The target is a Sel1 repeat family protein from Alphaproteobacteria.

Target sequence: MRNRFVVMLLTSAVALSASFAQAATRSNGPIEMAKVEDPASEMKCLEAFVNSEFDFAHSLCLSLAQQGMPDAQLVTGLMYALGEGTEQNSNLAKLWLKEAVRNGSLEAKEALVDLKLAD

Starting nanobody, numbered sequentially along the chain: EVQLVESGGGLVQPGGSLTLSCAASGSISGVRMTAWYRQAPGKKRELVAGINSYGITSYMDSVKGRFTISRDNAKNSVYLQMNSLRAEDTAVYYCAANVIPVGDGVHRKAYWGQGTLVTVSS

Predicted structure:
């Protein structure tokens, strides 16, 4: 429920009244909040990853993954699995890929199998 | 492999409207985002609008409220409705698809169309 474009999204949002840390994006540092609400942020994460701009991709995609965006979670997990833009870390890769699966990513489910990170 | 074909560009007066189409063919499994970019002469290509595989849309600030991106999955097509066009919207518009294929390792690729020219002039 969350996450469409913030601007729109809000489902509930309108103020939903509710959340806590995930709205995390709502009470966190101002720069990230503004950028998360930027309609293009997840698109820029994906674009950077596809273009092998790994340092930028890891920084941006991790921030968005923490906010629950499933494609950013997929990319972040892949980057930890392969050591792209960050030191390789299979535990963090598994964490983020499973979170993406929980949010509906079929690609993350396949990635867990292909990378031998499925339990 | 994905092929993207844009259409719908043309000459239009300021304040007018155009609809761009991006038809995808080939193996479109793994497409995570389809987006419209534009490049005006002498400028860098910029992301105009995008739609991800979950239907979430995004727009650059200067087109919000004027442009709408949408997708028709049955036709494997993405559209950009451009209203209230301005001279500054003059550019070649490109459709791009960012693909992260499922299975057999981690691969990624962007596919691009050839572009369609939009000219806004009185």

All structures and effects described here are computed predictions, assessed at the binding interface, not measurements.

The first design, M33P, is expected to be a weaker binder than the starting nanobody. M33 in CDR1 rests against target M43, and with proline there the binder cannot be placed reliably. Proline probably both shortens the side chain's reach and strains the backbone.

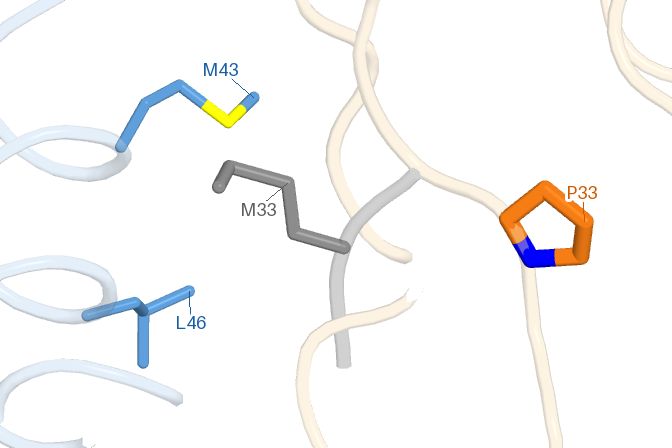
M33P laid onto the earlier pose near target M43 and L46, with the old side chain gray, the new one orange and target residues blue. These views use one predicted model apiece and draw its polar contacts as dashes; a bond that most other predictions lack is treated as absent in the text.

R108Y, in CDR3, is expected to hurt. The arginine lies against target F49, V50 and F54, hydrogen bonds to the F49 backbone and forms a salt bridge with target E84. The tyrosine variant has no dependable binding mode, perhaps because a neutral ring cannot replace those polar interactions. The starting sequence remains the current lead.

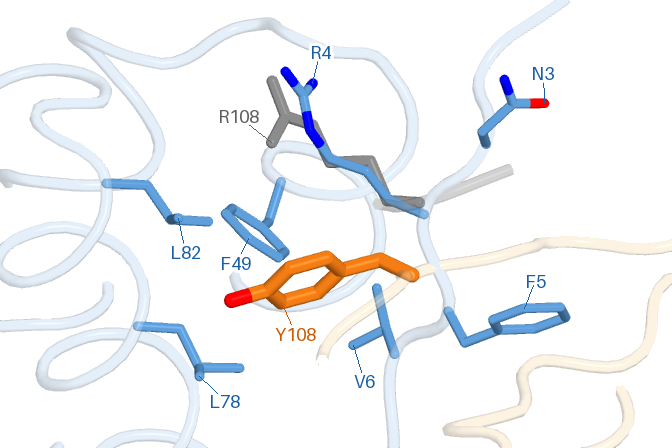
R108Y, shown with target F49, L78 and L82.

With I56R/A110I, predicted binding is improved. In CDR3, A110 only grazes target V50, whereas isoleucine makes real hydrophobic contact. In CDR2, position 56 stays peripheral: isoleucine skims target M43, and arginine skims target P39, E42, M43 and M69. Binder V106 loses target L78 and L115, and binder R108 loses target F54. The V50 contact may contribute, but the two mutations cannot be separated. Both enter the current lead.

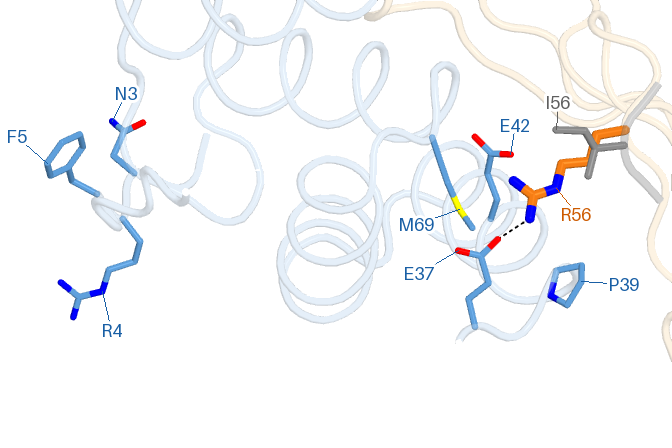
I56R, shown with target E37, P39, E42 and M69.

I100Y/I110F is expected to be a much weaker binder. These CDR3 isoleucines sit against target F49 and V50, respectively, and with aromatic replacements the complex becomes uncertain. The rings may be too bulky here, though either mutation could be responsible.

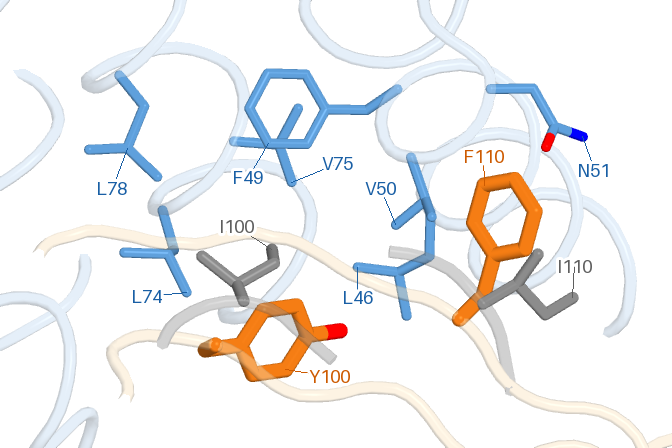
I100Y/I110F laid onto the earlier pose, with target L46, F49, V50 and L78.

V99L/V102A leaves predicted binding essentially unchanged and is not kept. In CDR3, either side chain at 99 only brushes target V50, and alanine at 102 retains valine's contact with target E110. Binder D104 gains target L115 while binder R32 loses target L46, possibly an even trade.

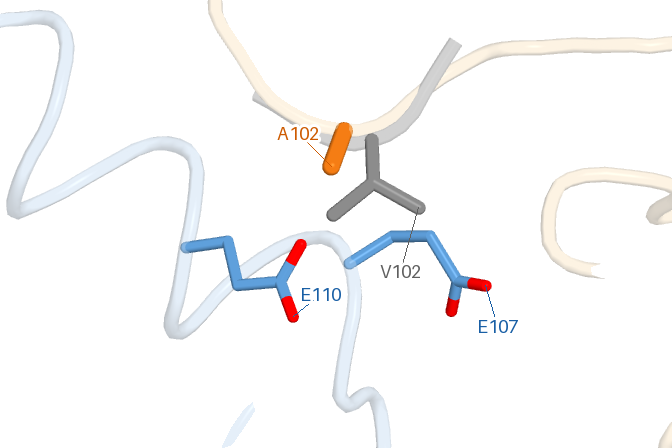
V102A beside target E107 and E110.

G50D/I51V, in CDR2, is expected to hurt badly. Both original residues are at the fringe of target M43, and the variant finds no convincing placement. Such light contacts do not explain the loss, although aspartate may introduce a poorly accommodated charge.

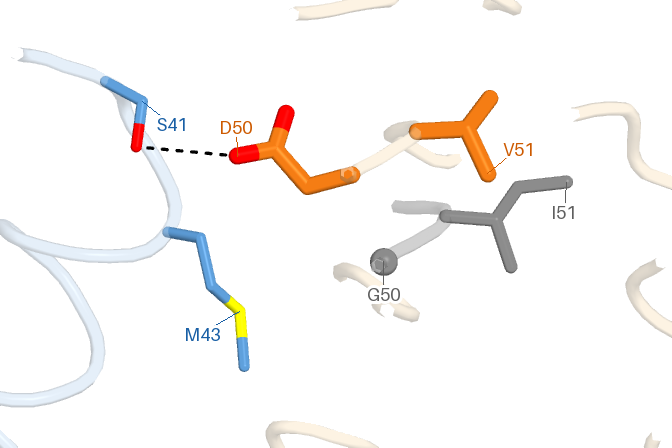
G50D/I51V with target S41 and M43.

Predicted binding is sharply reduced by R108N. In the current lead, R108 lies along target F49 and V50, hydrogen bonds to target S52 and the F49 backbone, and pairs with target E84. Asparagine leaves the binding mode unresolved. Together with the tyrosine result, this suggests that the site favors arginine's combination of length and positive charge.

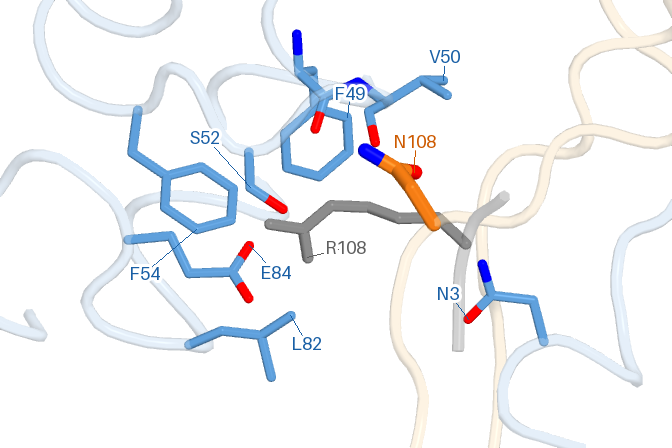
R108N with target F49, V50, S52 and E84.

I100M is expected to give a far weaker binder. I100 contacts target F49, while the methionine variant cannot be positioned with confidence. Hydrophobicity alone seems insufficient, and isoleucine's compact, branched shape may help brace CDR3.

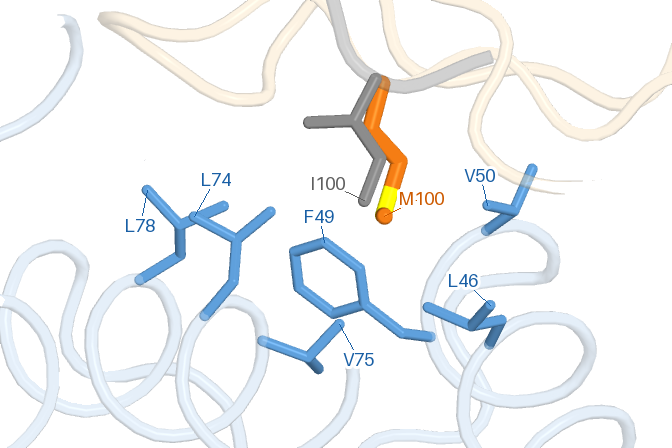
I100M with target L46, F49, V50 and L78.

R32H/S58I is expected to help greatly and becomes the current lead. In CDR1, R32 forms salt bridges with target D71 and E107. Histidine hydrogen bonds to both instead, and contacts target L74 in place of L46. In CDR2, isoleucine at 58 gives up serine's contact and backbone hydrogen bond with target A40, but keeps target P39 and M43, which suit a nonpolar side chain.

Around them, binder M33 gains target L46 and framework L47 gains target P39 and M43. Binder N52 loses its hydrogen bond to target E42, and binder Y54 leaves target P70 and D71. A better hydrophobic fit may underlie the gain, which belongs to the pair.

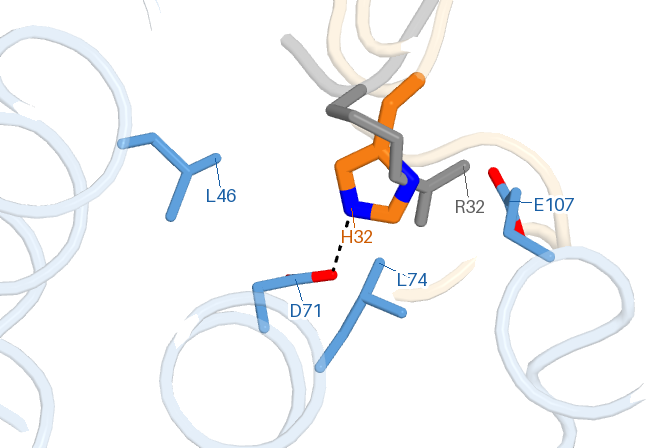
R32H among target L46, D71, L74 and E107.

For R56I/I110S, predicted binding is greatly reduced. In the current lead, R56 forms salt bridges with target E42 and D71 and leans on target P70, while I110 meets target E47 and V50. The variant has no reliable bound arrangement, plausibly because it removes both a complementary charge and hydrophobic bulk.

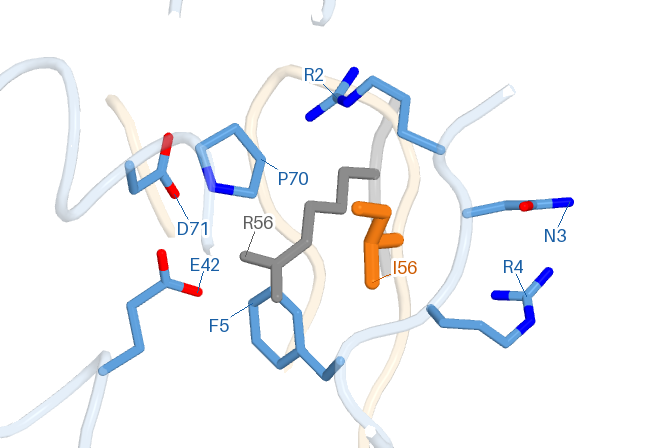
R56I with target E42, P70 and D71.

The CDR2 design Y54F/R56S is expected to bind much more weakly. Y54 rests on target N103, G104 and S105, whereas phenylalanine meets target P70 and G104. Serine at 56 makes no lasting contact, so the salt bridges disappear. Hydrogen bonds from binder H32 to target E107 and from binder N52 to target D71 also go. New contacts by binder I58 and V106 apparently cannot offset the disrupted polar network.

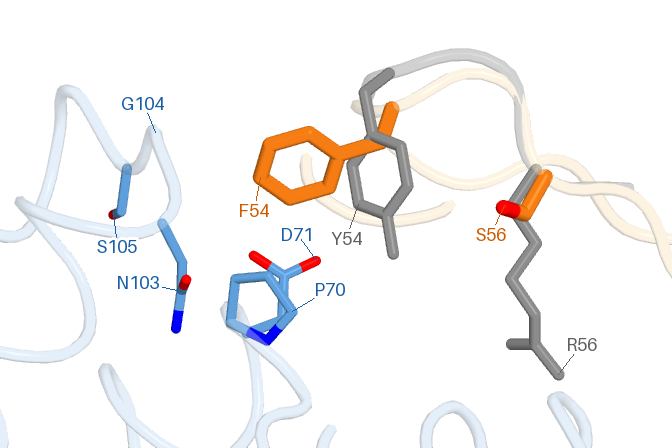
Y54F/R56S with the old binder laid onto the new pose, near target P70, D71 and G104.

N98F, in CDR3, is expected to make a stronger binder. Asparagine hardly reaches target M43, L46 and E47, while phenylalanine settles against all of them. The ring probably fills spare room along this helical face. As the only mutation, it takes the credit and joins the current lead.

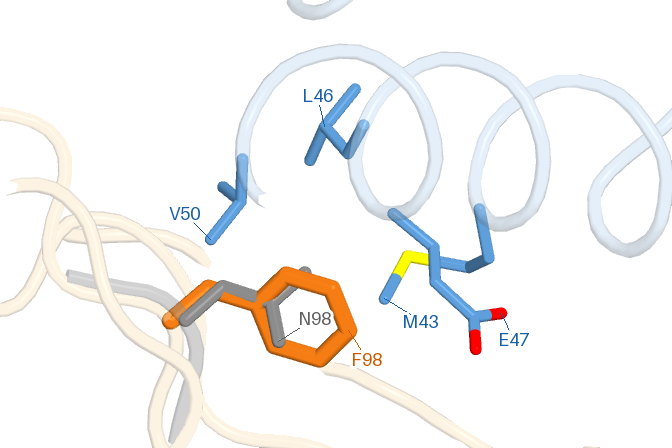
N98F with target M43, L46, E47 and V50.

M33N/R108A is expected to hurt severely. Asparagine at 33 keeps target M43 but trades target L46 for a hydrogen bond to target D71. Alanine at 108 keeps target F49 but loses target V50 and the E84 salt bridge. The binder shifts, and its H32 and L47 lose target L74 and P39, respectively. The result fits a preference for arginine at 108, though M33N may also contribute.

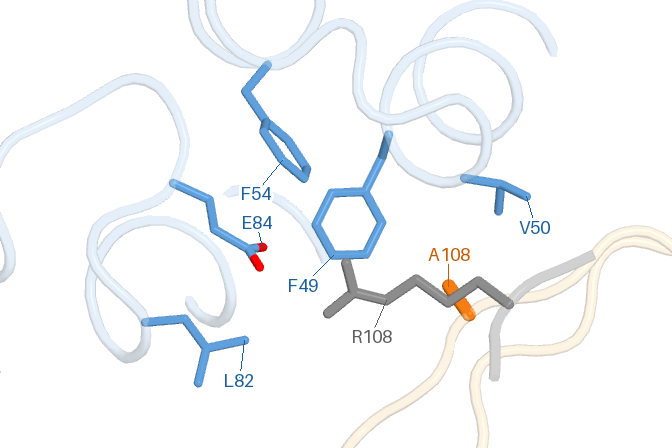
R108A with target F49, V50 and E84.

Predicted binding holds about level with Y54A/G103L, so the current lead stays. In CDR2, alanine contacts target L106 in place of tyrosine's G104 and S105. In CDR3, glycine scarcely meets target L115, while leucine lies against target D114 and L115. The mutations could each be neutral or could offset one another.

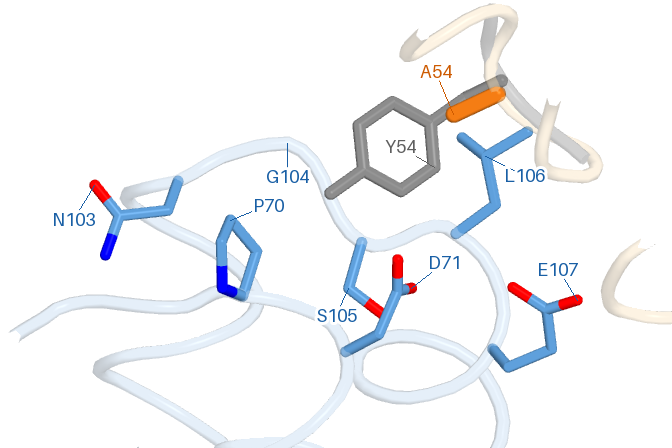
Y54A with target G104, S105 and L106.

G103L alone is expected to make little difference and is not carried forward. Leucine again reaches target D114 and L115, so added contact here brings no evident benefit. By inference, Y54A is also close to neutral.

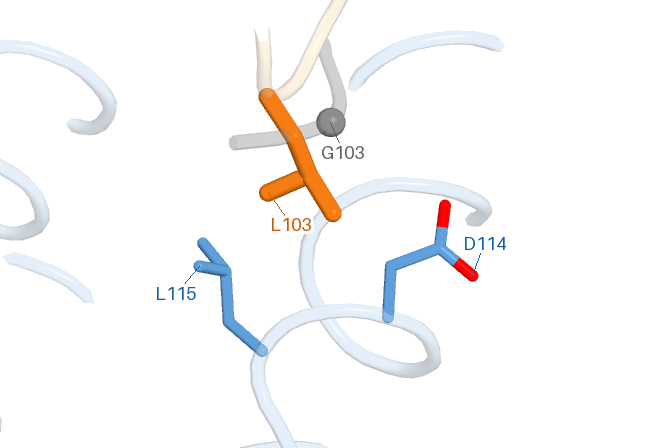
G103L beside target D114 and L115.

The best design overall is R32H/I56R/S58I/N98F/A110I. It has a confidently modelled interface and is expected to be a much stronger binder than the starting nanobody.

Final sequence: EVQLVESGGGLVQPGGSLTLSCAASGSISGVHMTAWYRQAPGKKRELVAGINSYGRTIYMDSVKGRFTISRDNAKNSVYLQMNSLRAEDTAVYYCAAFVIPVGDGVHRKIYWGQGTLVTVSS

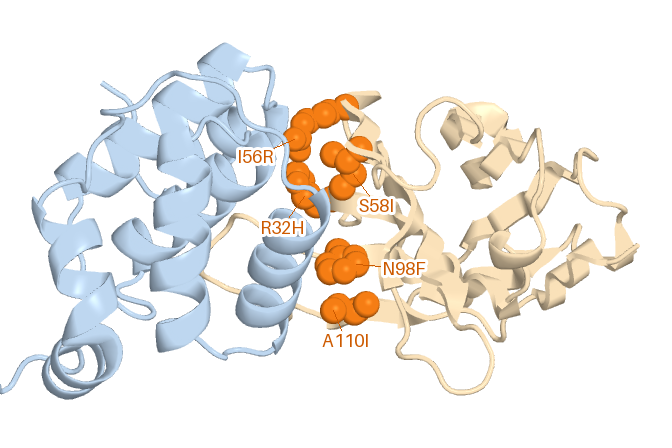
The final complex, with the target pale blue, the binder pale orange and side chains that differ from the start as orange spheres.

The predictions favor a binder that covers the target's helical surface from P39 to V50 with well-fitted nonpolar side chains. Binder L47 and I58 cover target P39 and M43, binder M33 and F98 cover target M43 and L46, and binder I100 and I110 cover target F49 and V50 between them. Single mutations support phenylalanine over asparagine at 98 and isoleucine over methionine at 100.

The nearby acidic residues favor hydrogen bond donors and long, positive side chains: binder H32 for target D71 and E107, binder R56 for target E42 and D71, and binder R108 for target E84. The evidence for binder positions 32, 56, 58 and 110 comes only from paired mutations, while 54, 99, 102 and 103 appear tolerant of some change.

The predictions disfavor replacing binder R108 or I100 and putting proline at 33. With less certainty about the individual mutations, they also disfavor removing R56, introducing G50D/I51V, or exchanging I110 for a small polar or aromatic residue.